# Side-chain swaps in a minibinder for an invasion associated locus B family protein

The target is an invasion associated locus B family protein from Methylocystis parvus.

Target sequence: MKGVVFATAIAVLSFASANAKTVWSVERVPMIEARPSEPESDADLRAICFDGHVAVRIGGAIGVGKGNGEPVSVKIEGDGKSAKVQGVSKTTPDVEMTGGTELVTDLPLDSPAAEILFSGKVVKIVTPDQKTHTLFDADSSGAAKKFLKQCKG

Starting minibinder: SLSDEELEERIKAIVKFAYGAKGIVLIGKNPELIEKAVKEIVKLAEYFGIYSDKIPDIVTNYVLEEAAQ

Structure prediction before any mutation:
Amino acid sequence: MKGVVFATAIAVLSFASANAKTVWSVERVPMIEARPSEPESDADLRAICFDGHVAVRIGGAIGVGKGNGEPVSVKIEGDGKSAKVQGVSKTTPDVEMTGGTELVTDLPLDSPAAEILFSGKVVKIVTPDQKTHTLFDADSSGAAKKFLKQCKG
Amino acid sequence: SLSDEELEERIKAIVKFAYGAKGIVLIGKNPELIEKAVKEIVKLAEYFGIYSDKIPDIVTNYVLEEAAQ
């Protein structure tokens, strides 16, 4: 038996298991979260919108900066676009220097950066050390769309 | 106006936004961190336009519950 039947069965099983890398959730505030599916991972996106703006924390599972409140800048890429995001580096949790580090900032909801972050597409981040990481996978759950709808509501 | 249930739901979401799941457990295990977190969440909630004298108890009970699991 050539590997055609095996490859088809493996492709079905691999497809089902390989697409569960990012867990997305949205809550009524509204608040949205995207984190790696691994049980002990910090989120690479947490966001709350208010008054046409969005407060964001990004890169917590990856690490951004030293976590001392110092200015940091990253580039995000997604949906065929890129944008620079400036903020400060803080630890997660913010009350204790025991977690990872993340970029914390506040963005206009209609800014290029917010458009990329909530596009529902795969987003990559270029950290200050010039390395590129996947920030999160595409949102098949519709959480980003629901989040944006609730932000305008 | 917000019902007590709606207020609790929103404050819990703000706590998750601020600290993440792991941070909530860490805070709930450390009484000094709970006090600091209450002060921070009251200010953060005000930034988002939410004012209530119930926020300290909501934060405290929530982090203690999460740490007990």

All structures and binding effects here are computed, and only experiments could confirm them.

## R10N/F17Y/Y47K

In the binder's first helix, Arg10 rests on target Val29, while Phe17 lies against Met31, Arg46, Ala47, Ile48, Ala55, Val56 and Arg57. In its third helix, Tyr47 touches target Phe50 and hydrogen-bonds to Asp106. Would R10N/F17Y/Y47K make the binder better?

Result: Probably, yes. Predicted binding improves, and this variant becomes the working design.

Tyr17 keeps the old packing and backbone hydrogen bond to Arg46, adding one to Arg57. Lys47 still touches Phe50 and forms a salt bridge with Asp106. Either gain could help, though neither is tested alone. Asn10 only grazes Val29, and binder Glu40 comes near the like-charged target Asp94.

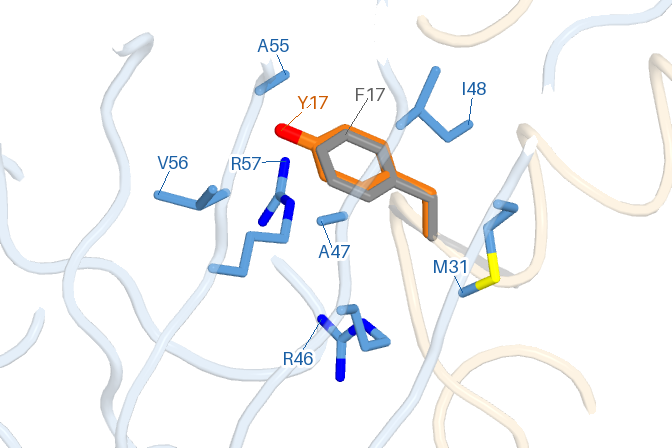
F17Y among target Met31, Arg46, Ile48 and Arg57, with the old side chain gray, the new one orange and target residues blue. The close-ups each come from a single predicted structure, whose polar contacts are dashed; the text follows the consensus of the predictions, so the two can differ.

## L2K/A13V/Y19R

Binder Leu2, in a loop, has no lasting target contact. In the first helix, Ala13 brushes target Val29, Met31 and Ile48, and Tyr19 leans on Pro93. How does L2K/A13V/Y19R rate as a modification?

Result: Very harmful to predicted binding, so the working design stays.

No reliable bound arrangement emerges. Branched valine may crowd the surface, or arginine may poorly replace a ring against proline, but the effects cannot be separated.

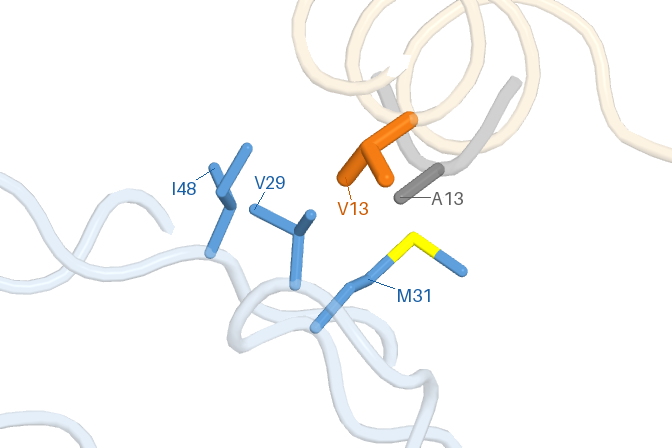
A13V beside target Val29, Met31 and Ile48.

## E6R/L33Q

Binder Glu6, in the first helix, just reaches target Arg28, and Leu33, in the third, sits against Val95. What does E6R/L33Q do to binding?

Result: It is predicted to impair binding severely, and both swaps are dropped.

The binder's placement becomes uncertain. Arg6 could repel Arg28, and polar glutamine could weaken hydrophobic packing; either or both may be responsible.

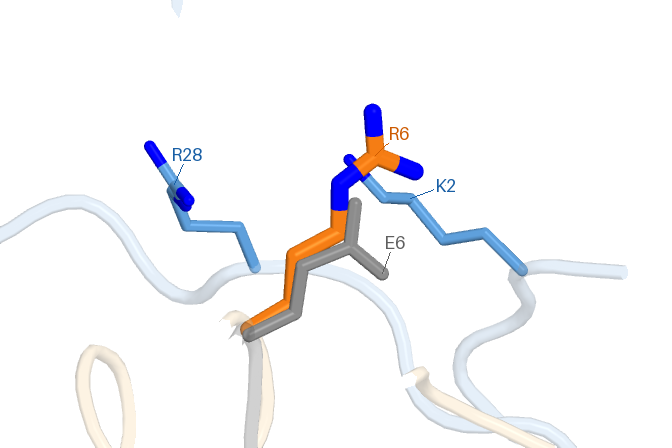
E6R with target Lys2 and Arg28.

## I14Y

Binder Ile14, in the first helix, makes only glancing contact with target Ile48. How would I14Y change engagement with the target?

Result: It strengthens predicted engagement, and Tyr14 joins the working design.

Tyrosine packs against both Val29 and Ile48. Its longer, flat side chain probably covers hydrophobic surface that isoleucine hardly reaches.

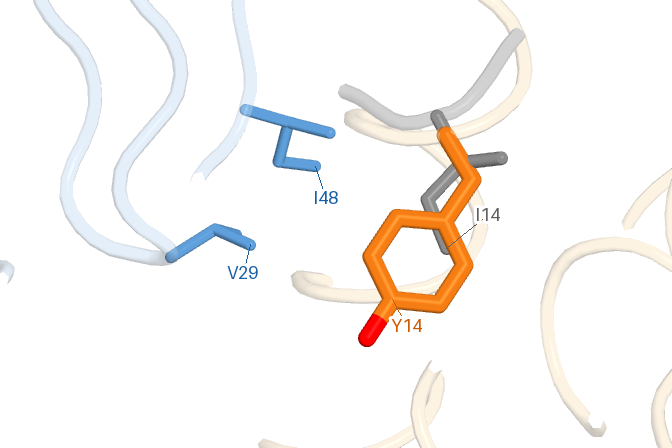
I14Y beside target Val29 and Ile48.

## Y14L

Binder Tyr14 now spans target Val29 and Ile48. Which direction does affinity move with Y14L?

Result: Sharply downward, by prediction. Tyr14 stays.

Leucine retains Ile48 but misses Val29. Binder Tyr17 picks up target Met31, while Lys16 loses it and Lys22 stops packing against target Glu40. Since both isoleucine and leucine fare worse than tyrosine, reach and shape seem to matter beyond hydrophobicity.

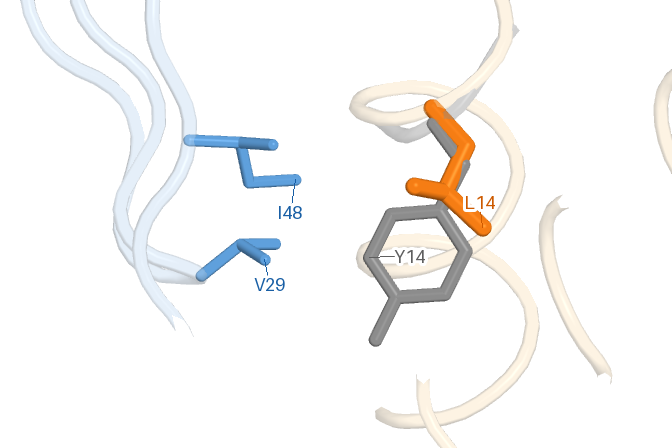
Y14L beside target Val29 and Ile48.

## A13K/K16E/Y17A

Along the binder's first helix, Ala13 touches target Val29, and Lys16 touches Met31 and pairs with Glu27. Tyr17 covers the patch around Arg46, Ile48 and Arg57. Does the A13K/K16E/Y17A variant gain or lose affinity?

Result: It loses a great deal of predicted affinity and is set aside.

No dependable complex is modelled. The swaps add bulk, reverse a paired charge and remove a well-packed ring all at once, so none can be singled out.

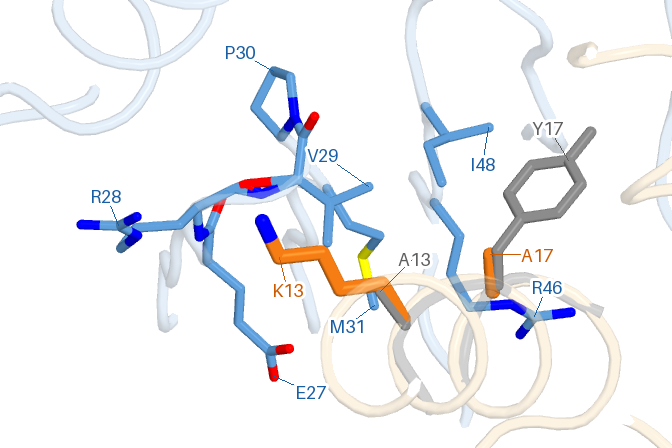
Y17A and A13K near target Glu27, Val29, Met31, Arg46 and Ile48.

## N10Y

Binder Asn10 sits against target Val29 in the working design. Would N10Y make the binder better?

Result: Probably not; predicted binding looks about the same, and Asn10 stays.

Tyrosine also rests on Val29 and finds no new partner, so its extra surface apparently adds little.

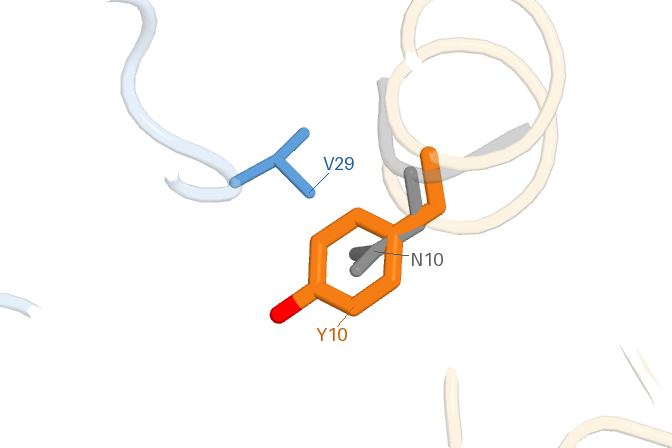
N10Y beside target Val29.

## K16E/L26K

Binder Lys16 touches target Met31 and forms a salt bridge with Glu27. Leu26, in the second helix, lies on target Pro93. How does K16E/L26K rate?

Result: Very harmful, the prediction suggests. Neither swap is kept.

The binder shifts position, leaving Glu16 skimming Met31 and Arg46, and Lys26 against Val95. Binder Glu9 and Lys22 lose salt bridges to target Arg28 and Asp42, Ala13 leaves Val29, and Lys22 approaches positively charged Arg35. Disrupted charge pairing is a plausible cause, though either swap could contribute.

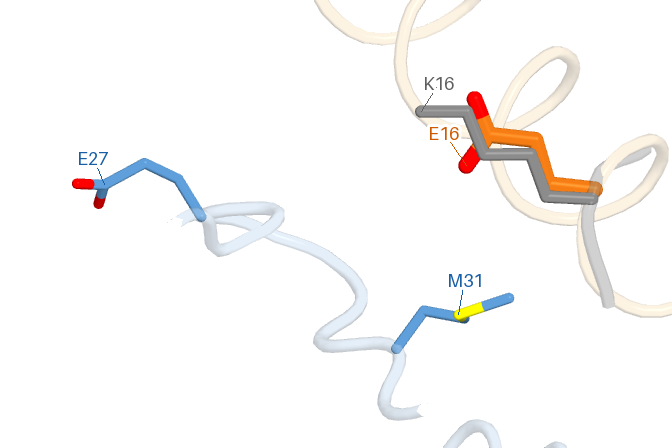
K16E with target Glu27 and Met31.

## L26A/V63L

Binder Leu26 still lies on target Pro93, while Val63, in the fourth helix, has no regular target partner. What does L26A/V63L do to binding?

Result: It enhances predicted binding, and both swaps enter the working design.

Neither new residue holds a target contact, but binder Lys16 gains a backbone hydrogen bond to target Arg46. The binder may settle differently, although which swap helps is unresolved.

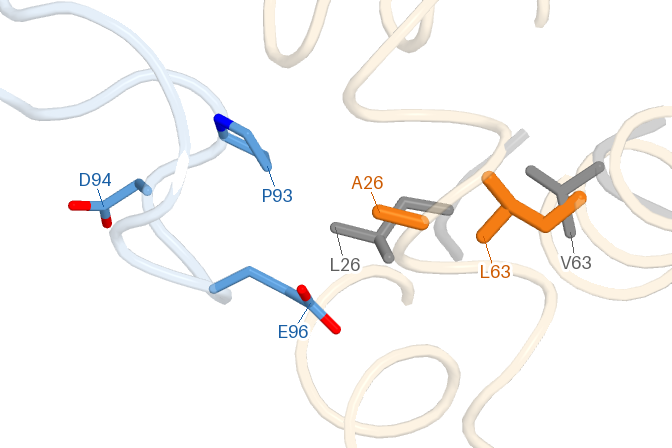
L26A and V63L, with target Pro93, Asp94 and Glu96.

## K16E

Binder Lys16 now combines its salt bridge to target Glu27 with a backbone hydrogen bond to Arg46. How would K16E alone change engagement?

Result: It greatly weakens modelled engagement, so Lys16 is retained.

Glu16 lies near the like-charged Glu27 and pairs with Arg28 instead, while binder Ala13 loses Val29. The new salt bridge apparently cannot make up for turning an attraction into a repulsion.

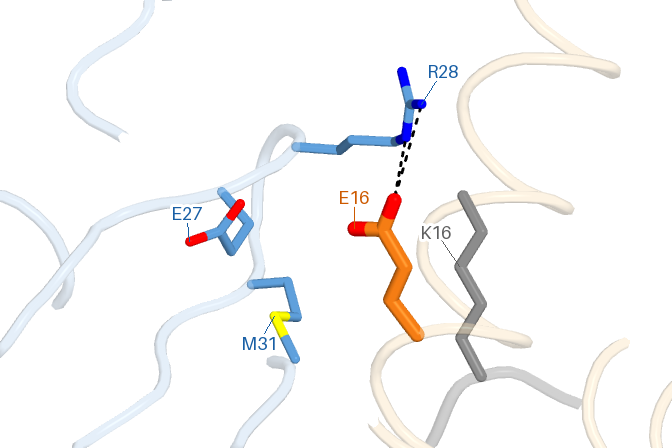
K16E among target Glu27, Arg28 and Met31.

## E9L/K16S/G23E

Binder Glu9 and Lys16 form salt bridges with target Arg28 and Glu27, respectively. Gly23, in the second helix, grazes target Pro93. Which way does affinity move with E9L/K16S/G23E?

Result: Steeply downward in the prediction, and the working design stands.

The variant has no convincing placement on the target. Removing the paired charges may cost it, as may putting a side chain where glycine approaches the target.

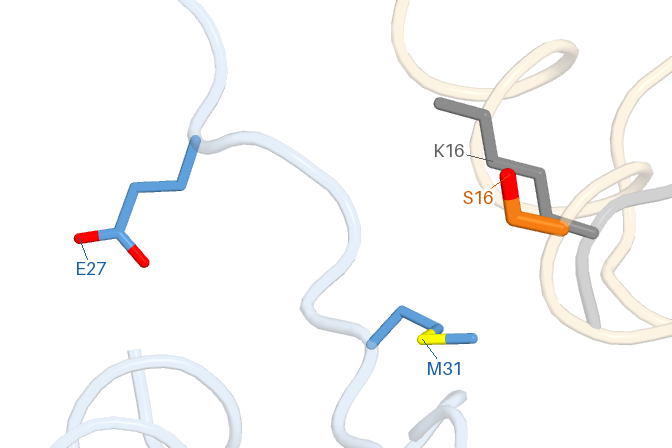
K16S beside target Glu27 and Met31.

## A13W

Binder Ala13 presents just a methyl group to target Val29. Does the A13W variant gain or lose affinity?

Result: It is expected to lose affinity heavily, so Ala13 remains.

Tryptophan covers Glu27, Val29 and Met31, and binder Glu9 and Ala26 gain contact with Val29 and Val95, respectively. But Asn10 leaves Val29, and Lys16 loses its bonds to Glu27 and Arg46. The bulky ring probably displaces more useful interactions, consistent with the poor showing of the variants carrying valine or lysine here.

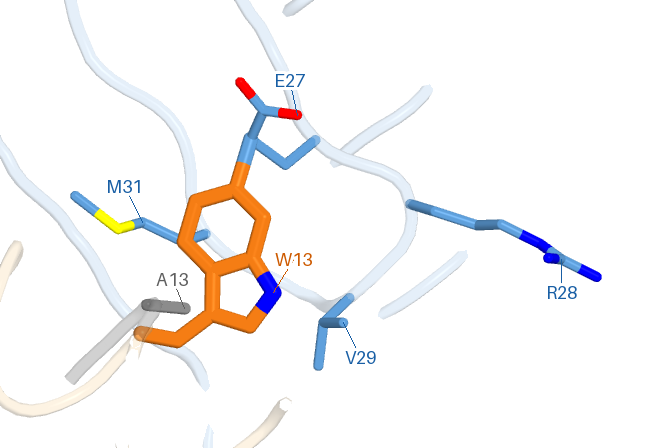
A13W among target Glu27, Arg28, Val29 and Met31.

## L33M

Binder Leu33 now only brushes target Glu96. Would L33M make the binder better?

Result: Probably not; computed binding is essentially unchanged, and Leu33 stays.

Methionine makes no persistent target contact. Binder Lys22 gains a salt bridge to target Asp94 and Ala26 meets Val95, without net benefit. This peripheral position seems to tolerate a similar hydrophobic residue.

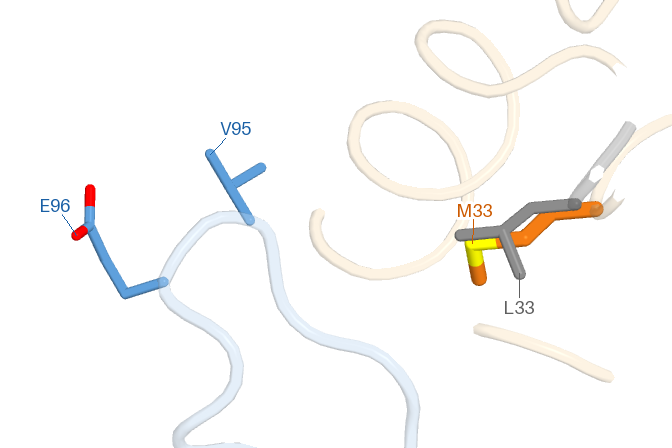
L33M near target Val95 and Glu96.

## I50V

Binder Ile50 lies in a loop, without sustained target contact. How does I50V rate?

Result: Beneficial for predicted binding, and Val50 is carried forward.

Valine, one carbon smaller, also stays clear of the target. The contacts do not explain the gain, which might arise within the binder's own fold.

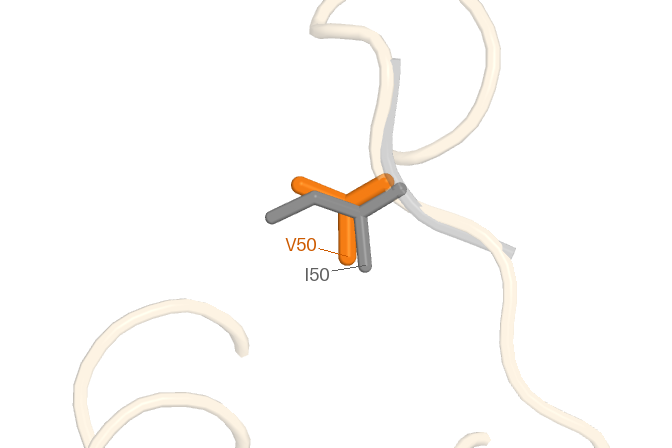
I50V, with no target residue close enough to draw.

## K22Y

Binder Lys22, in the second helix, hydrogen-bonds to the backbone of target Glu40. What does K22Y do to binding?

Result: It impairs predicted binding, and Lys22 is kept.

Tyrosine packs against Glu40 and Ser41 without that hydrogen bond, and binder Ala26 loses target Asp94. A flexible, positive hydrogen-bond donor probably suits this acidic loop better than a ring.

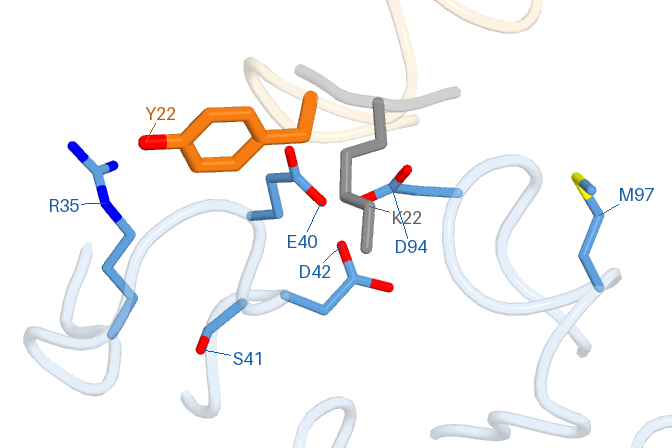
K22Y near target Arg35, Glu40, Ser41, Asp42 and Asp94.

## K16E with Val50 in place

Binder Lys16 still bonds with target Glu27 and Arg46. How would K16E change engagement in this background?

Result: Predicted engagement is again much weaker, and Lys16 stays.

Glu16 keeps the backbone bond to Arg46 and pairs with Arg28, but sits near Glu27. Binder Ala13 leaves Val29 and joins Lys12 against Arg28, while Ala18 gains a backbone bond to Arg46. Since the backbone bond at position 16 survives, the reversed charge is the likelier problem.

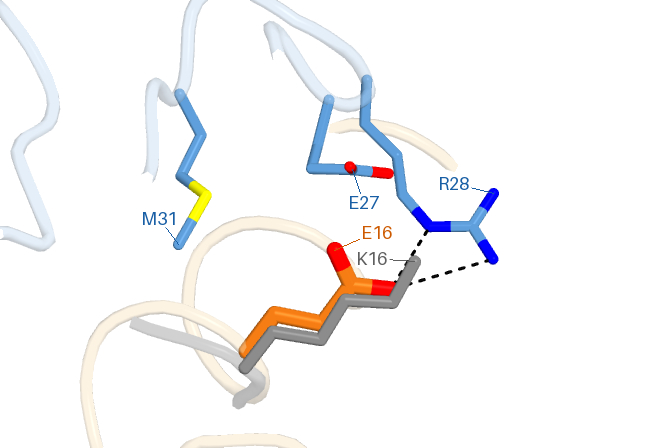
K16E with target Glu27, Arg28 and Met31.

## N10L

Binder Asn10 continues to rest on target Val29. Which direction does affinity move with N10L?

Result: Far downward, according to the prediction. Asn10 remains.

Leucine still touches Val29, and binder Ala18 gains a backbone hydrogen bond to target Arg46. These contacts do not account for the drop, and size alone seems unlikely to, because the larger tyrosine is tolerated.

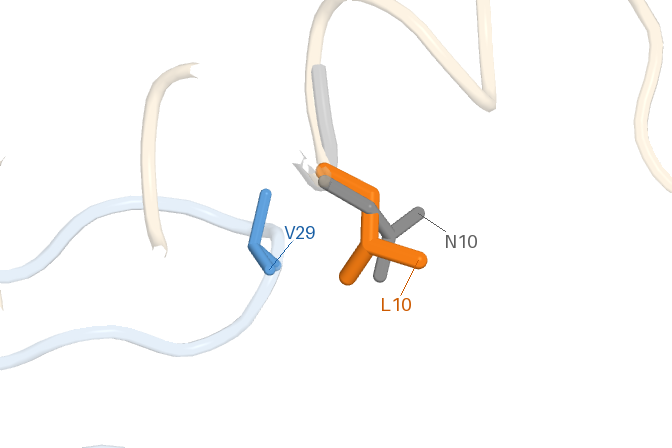
N10L beside target Val29.

## What this target wants from a binder

The best design carries R10N/I14Y/F17Y/L26A/Y47K/I50V/V63L. It is predicted to bind far better than the starting minibinder, with a confidently modelled interface.

Final sequence: SLSDEELEENIKAYVKYAYGAKGIVAIGKNPELIEKAVKEIVKLAEKFGVYSDKIPDIVTNYLLEEAAQ

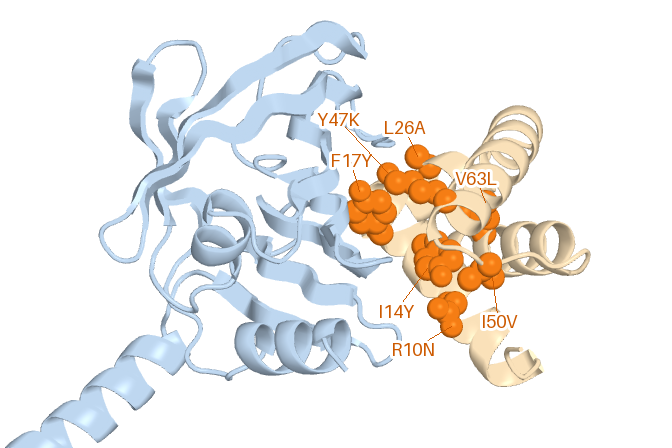
The whole final complex, with the target pale blue, the binder pale orange and side chains that differ from the start as orange spheres.

The predictions favor a first helix that lays aromatic side chains on the target's strands. Binder Tyr17 covers the patch from Arg46 to Ile48 and Ala55 to Arg57, with backbone hydrogen bonds to both arginines. Tyr14 packs on Ile48 and outperforms isoleucine and leucine. From the third helix, Phe48 adds packing on Ile48, Phe50 and Ala55. Position 13, facing Val29, appears to need a small residue such as alanine.

Around this patch, the predictions favor complementary charges, most clearly binder Lys16 opposite target Glu27. Lys22 is preferred to tyrosine at the Glu40 loop. Glu9 pairs with Arg28 and Lys47 with Asp106, though neither is tested alone. Binder Tyr19, Ala26 and Ile27 complete the interface along the target loop from Pro93 to Val95.

The computed results argue against a negative charge at binder position 16, bulk at 13 and leucine at 10 or 14. Added contacts can come with weaker predicted binding, as Trp13 shows, while Val50 shows that a swap away from the interface can help.